# Fitting a helical minibinder to ribosomal protein uS17

The site on small ribosomal subunit protein uS17, from a Deltaproteobacteria bacterium, poses a problem of mixed chemistry. Its strands and neighboring loops are rich in lysine and arginine, whose charged tips sit on long, greasy stems among scattered hydrophobic side chains. The 85-residue helical binder has to accommodate both. All structures and binding effects described here are inferred by computation, not observed in experiments.

Target sequence: MTDVQIEKRGHRRELMGVVIRNTMQKTVVVEVVRRVMHPEYKKYINVKKKYLVHDEKETAKTGDTISMIESRPISKLKKWRLKEVIKKGEVQ

Starting binder: SEEADRELIAEFQDIRNRTLAAAENMSRSSLDRLIDGLDELYSGFDGAPEISERAMALFFEVQDLAEERIEEMFERLAAEEAAQQ

Backbone model:
């Protein structure tokens, strides 16, 4: 019985969020907000989560909306890479 | 400064302890306490003009802990409601 060994890499998760802090070298803090229904109140609430995102070319600025992709840990805290700046922030 | 950093770390450690306690009992009020703790964590993070590497690491540790428990509570409560109609 011969098995064909086909290596299929798992799909990396992609997320979208807003850059809220850009004070570190090649790293931004991004906030992702999702809307979920609270099971007891039966109301939608916003749930936030912050991520450390690697920005090798330092293209993202505070206020920008960006997409990011999950990667192998770049450091203990960085498991995401900047994929694309989707929309530039208007806050000066 | 060093004093502001210690105060932030102490605040995050306190939130961590309360998060662990809320997650242990899985009571009806535990979800709200977890969400409130996360809101406090974010308020501390957003209010600090500078965040040390140690405070940053602790922040993400506490965020991950709270996020995981909140997701578990959402799933559990939703499943219980579906089972009861």
């Amino acid at each position: 019985m011969t098995d064909v060994q086909i290596e299929k890499r798992g799909h990396r998760r992609e997320l979208m969020g807003v850059v809220i802090r850009n004070t570190m070298q090649k790293t931004v803090v991004v906030e992702v907000v999702r809307r979920v229904m609270h099971p007891e109140y039966k109301k939608y609430i916003n749930v936030k989560k912050k991520y450390l995102v690697h920005d090798e070319k330092e293209t993202a600025k505070t206020g920008d909306t960006i997409s990011m992709i999950e990667s192998r840990p770049i450091s203990k805290l960085k498991k995401w890479r900047l994929k694309e700046v989707i929309k530039k922030g208007e806050v000066q | 400064s060093e004093e502001a950093d210690r105060e932030l770390i102490a605040e995050f450690q306190d939130i961590r302890n309360r998060t662990l306690a809320a997650a242990e009992n899985m009571s009806r009020s535990s979800l709200d306490r977890l969400i409130d703790g996360l809101d406090e964590l974010y308020s501390g993070f957003d209010g600090a003009p500078e965040i040390s590497e140690r405070a940053m690491a602790l922040f993400f540790e506490v965020q991950d802990l709270a996020e995981e428990r909140i997701e578990e509570m959402f799933e559990r409560l939703a499943a219980e409601e579906a089972a009861q109609q």

Each mutant is built on the best design so far and compared with it.

## 1. G47->A

The binder's G47, in helix 2, has no steady contact with the target. With alanine there, predicted binding is about the same, and the replacement is dropped. The added methyl group finds no partner, while binder L31 loses target P39 and binder D32 loses its hydrogen bond to target H38.

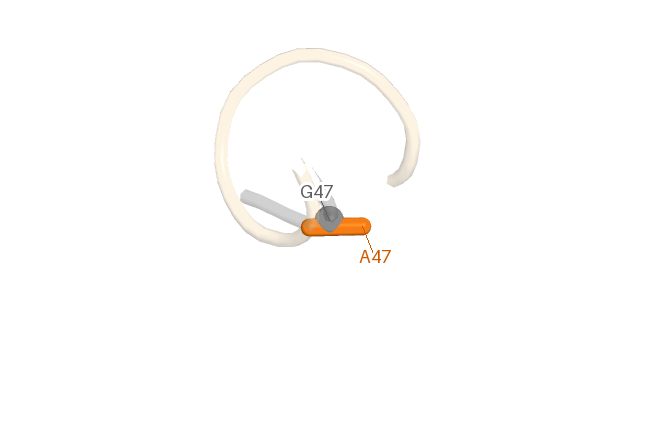
G47->A, with no target residue near enough to draw; close-ups show the old side chain in gray, the new one in orange and target residues in blue. Throughout, dashed lines are the polar contacts of just the one model drawn; only those that persist from model to model count as bonds in the text.

## 2. E71->Y

E71, in binder helix 3, also lacks a steady target contact. Tyrosine leaves predicted affinity essentially unchanged and is not kept. It hydrogen-bonds to target R34 and packs against V36, and binder E67 gains a salt bridge to target K49. The same L31 and D32 contacts disappear as in the previous mutant, which may offset these gains.

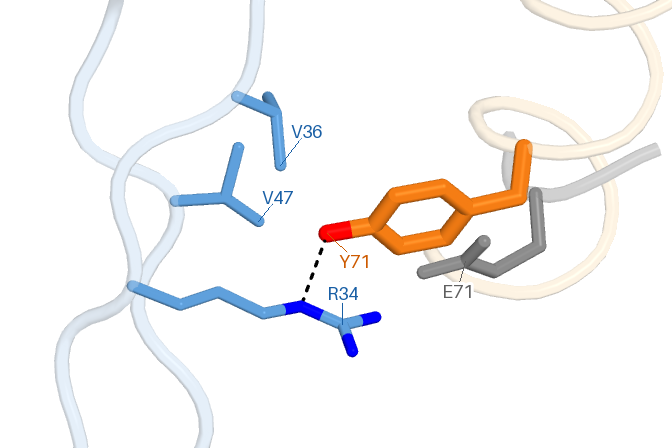
E71->Y with target R34, V36 and V47.

## 3. Q63->E

Binder Q63, in helix 3, lies against target K49 and K50 and hydrogen-bonds to the K50 backbone. The glutamate mutant is expected to be a far weaker binder, so glutamine stays. The calculation cannot place this mutant reliably on the target. An acid looks attractive beside two lysines, but it cannot donate a hydrogen bond as an amide can, and burying its charge near the backbone is probably costly.

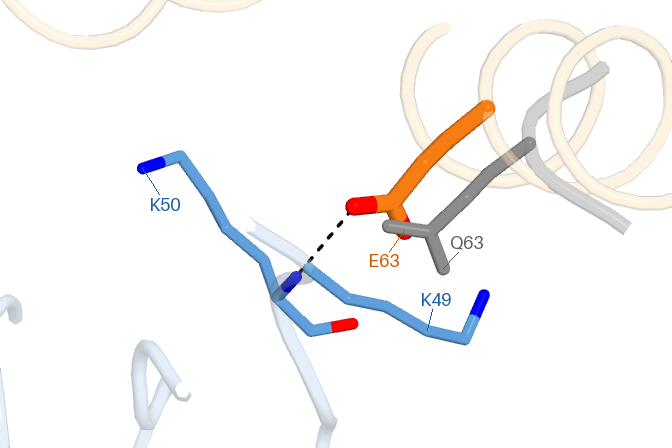
Q63->E with target K49 and K50.

## 4. F60->Y

Binder F60, in helix 3, packs against target K50, Y51 and L52. Tyrosine is strongly disfavored by the calculation and is discarded. No trustworthy bound arrangement emerges, so there are no new contacts to inspect. The ring may sit in a snug space where an added hydroxyl lacks room or a partner.

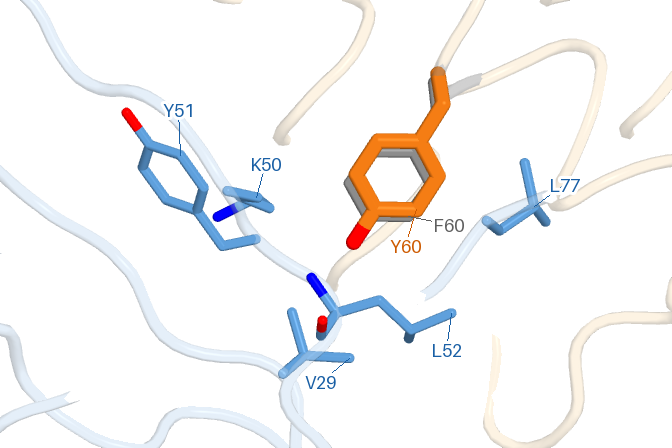
F60->Y with target V29, K50, Y51, L52 and L77.

## 5. F60->V

The same phenylalanine, resting on target K50, Y51 and L52, now becomes valine. Predicted binding is weaker, and F60 is retained. Valine touches target L77 in place of those partners. Binder D32 also loses its hydrogen bonds to target H38 and Y41, and binder I51 leaves target R21. Together, the two mutants suggest that this position needs both the reach and the nonpolar edge of phenylalanine.

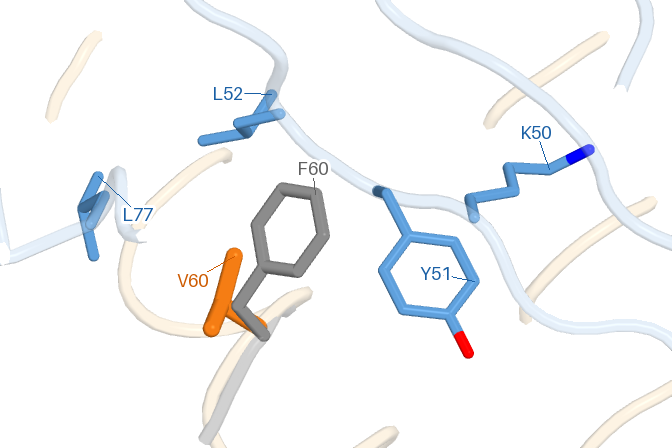
F60->V with target K50, Y51, L52 and L77.

## 6. D32->E

In helix 2, binder D32 hydrogen-bonds to target H38 and Y41. Lengthening it to glutamate has little effect on predicted affinity, and aspartate stays. E32 only grazes Y41, binder L31 loses target P39, and binder F74 picks up target H38. The original hydrogen bonds seem to be dispensable or easily compensated.

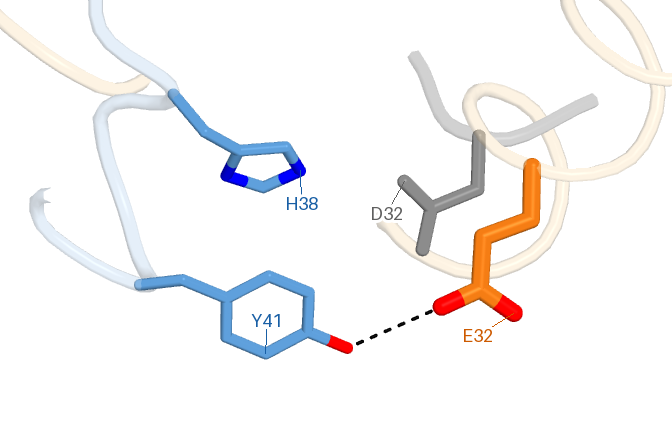
D32->E with target H38 and Y41.

## 7. Y42->R

Binder Y42, in helix 2, packs on target K48 and K50 and hydrogen-bonds to the K48 backbone. Arginine is neither favored nor disfavored by the calculation and is not adopted. It keeps only the packing on K48. Since fewer contacts and a positive charge near lysines carry no evident penalty, tyrosine may be contributing little here.

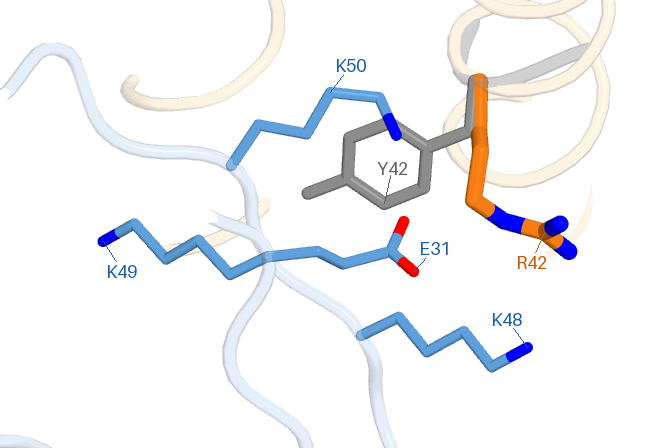
Y42->R with target E31, K48, K49 and K50.

## 8. F74->L

Binder F74, in helix 3, covers target V36 and P39. The leucine mutant is expected to bind about as well, and the design stays as it is. Leucine reaches both residues, suggesting that this hydrophobic patch does not require an aromatic ring.

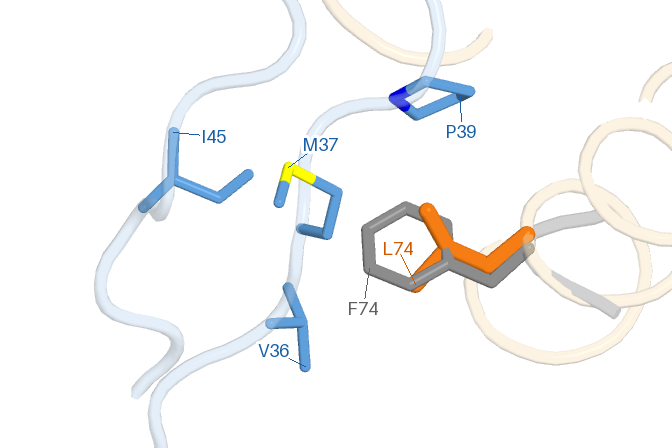
F74->L with target V36, M37, P39 and I45.

## 9. L31->V

Binder L31, in helix 2, rests against target H38 and P39. With valine, predicted binding holds steady, and leucine is kept. The shorter side chain merely brushes H38, so this packing appears to matter little.

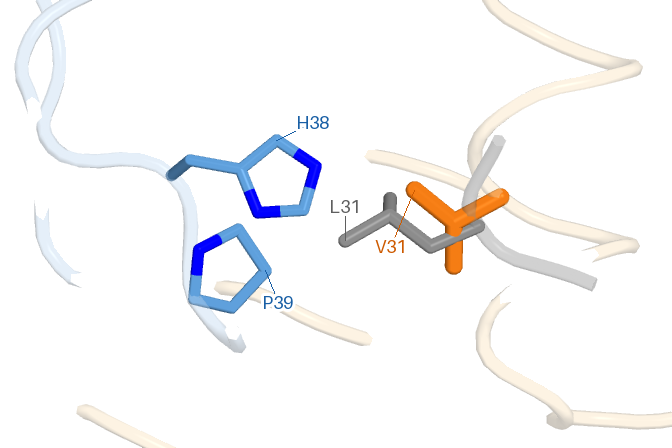
L31->V with target H38 and P39.

## 10. G44->V

G44, within binder helix 2, makes no steady contact with the target. The valine mutant is expected to be a stronger binder and becomes the best design so far. V44 has no steady target contact either, but its neighbor F45 now packs on target I20. The effect is probably indirect: replacing a flexible glycine may steady the helix or adjust how it presents F45.

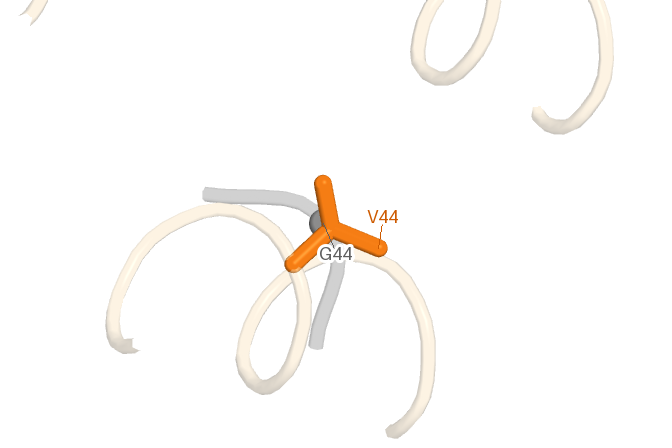
G44->V, with no target residue close enough to show.

## 11. Y42->H

In the design carrying V44, binder Y42 still packs on target K48 and K50 and bonds to the K48 backbone. Predicted affinity is higher with histidine, and this replacement is carried forward too. H42 preserves those contacts, adds packing on K49 and forms a hydrogen bond to K50. Elsewhere, binder I35 gains target I45. A compact ring that can both donate and accept hydrogen bonds plausibly fits among these lysines better than tyrosine or arginine, although arginine was tried only without V44.

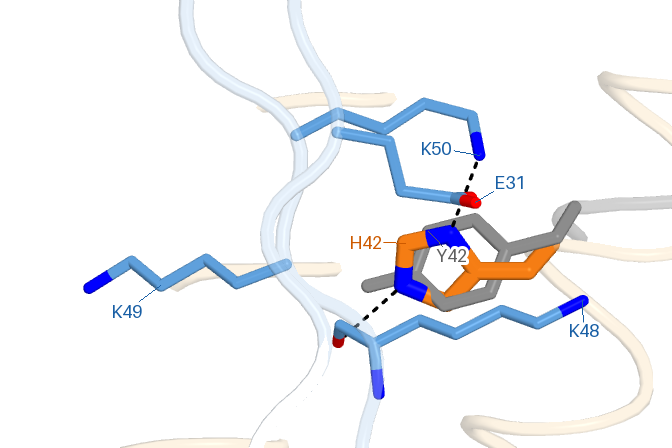
Y42->H with target E31, K48, K49 and K50.

## 12. L38->H

Binder L38, in helix 2, makes only glancing contact with target V47 and K48. Histidine brings no clear change in predicted binding and is set aside. It hydrogen-bonds to the K48 backbone, and binder L31 gains packing on the target's own H38. The new bond may only repay the cost of taking water away from polar groups.

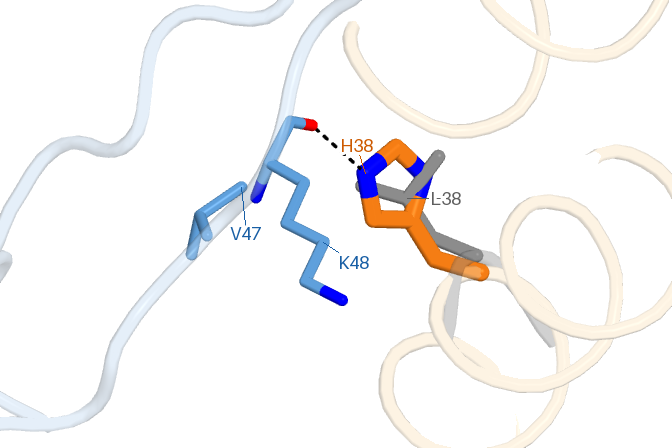
L38->H with target V47 and K48.

## 13. F74->M

Binder F74 still sits on target V36 and P39. The methionine mutant has similar predicted affinity and is not taken further. Like leucine, it keeps both contacts, which again points to a patch that accepts hydrophobic side chains of different shapes.

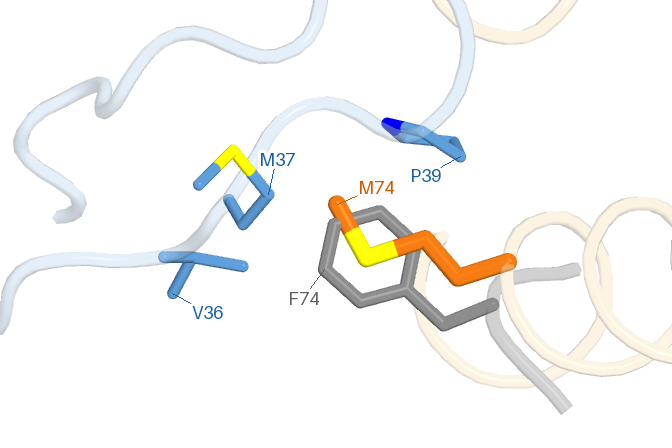
F74->M with target V36, M37 and P39.

## 14. E67->T

Binder E67, in helix 3, packs on target K49 in the best design so far; its starting salt bridge to target R34 is no longer present. The calculation shows no real preference for threonine, so glutamate remains. T67 hardly reaches K49, suggesting that neither length nor negative charge is important here.

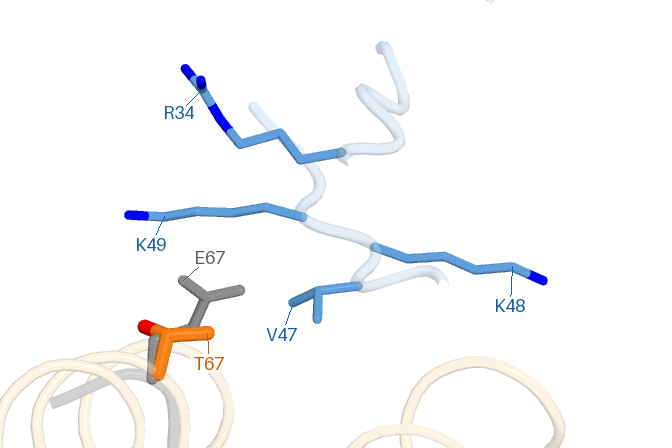
E67->T with target R34, V47, K48 and K49.

## 15. M26->T

M26 lies in a binder loop, with no steady target contact. Predicted binding is much the same with threonine, which is not retained. It finds no partner either, consistent with a position outside the interface.

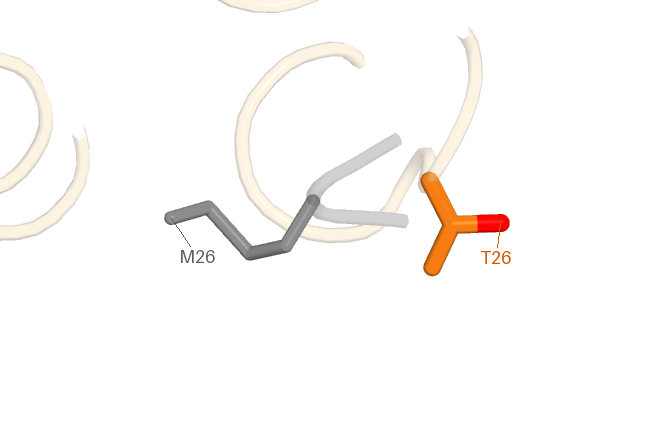
M26->T, with no target residue within drawing range.

## 16. E50->V

Binder E50, in the loop after helix 2, only skims target R21. Valine leaves predicted affinity about level and is not kept. It skims R21 too, while binder L31 gains packing on target H38. The acid apparently gains little from the nearby arginine.

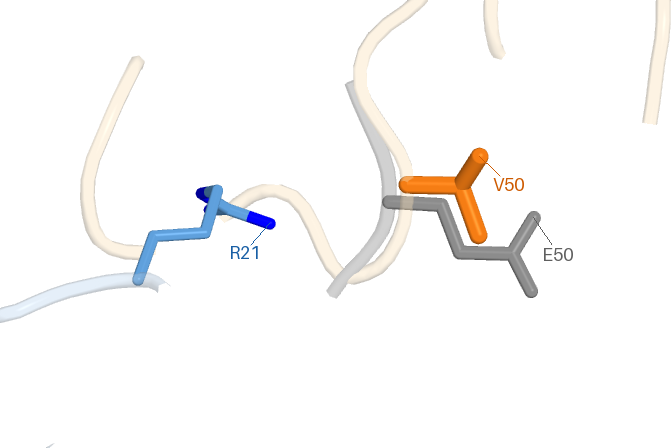
E50->V with target R21.

## What the target asks of a binder

The best design overall carries G44->V + Y42->H. It is expected to be a far stronger binder than the starting design, and its interface is predicted with confidence.

Final binder: SEEADRELIAEFQDIRNRTLAAAENMSRSSLDRLIDGLDELHSVFDGAPEISERAMALFFEVQDLAEERIEEMFERLAAEEAAQQ

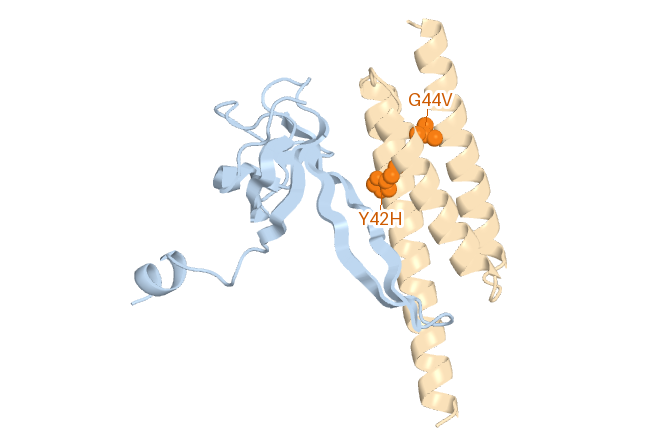
The final complex, with the target in pale blue, the binder in pale orange and the side chains that differ from the start as orange spheres.

The predictions favor an interface centered on the target strand from K48 to L52. The binder does best with phenylalanine at 60 for nonpolar packing, a neutral glutamine at 63 for the target's K50 backbone, and histidine at 42 to pack and hydrogen-bond among the lysines. Valine is favored over glycine at binder position 44, even without a steady contact of its own.

Around this center, binder F45 packs on target I20, R21, V29 and K50, while binder F59 packs on K50 and D46 forms a salt bridge to it. None of these binder positions was varied, so their requirements are untested. Over target V36 and P39, binder position 74 accepts phenylalanine, leucine or methionine. Binder positions 31, 32 and 67 tolerate the replacements tried despite losing contacts.

The calculations argue against glutamate at 63, however inviting the target's positive charge looks, and against either adding a hydroxyl to F60 or shrinking it to valine. Extra hydrogen bonds from binder positions 38 and 71 bring no predicted gain, so a new contact alone is not a sufficient reason to keep a replacement.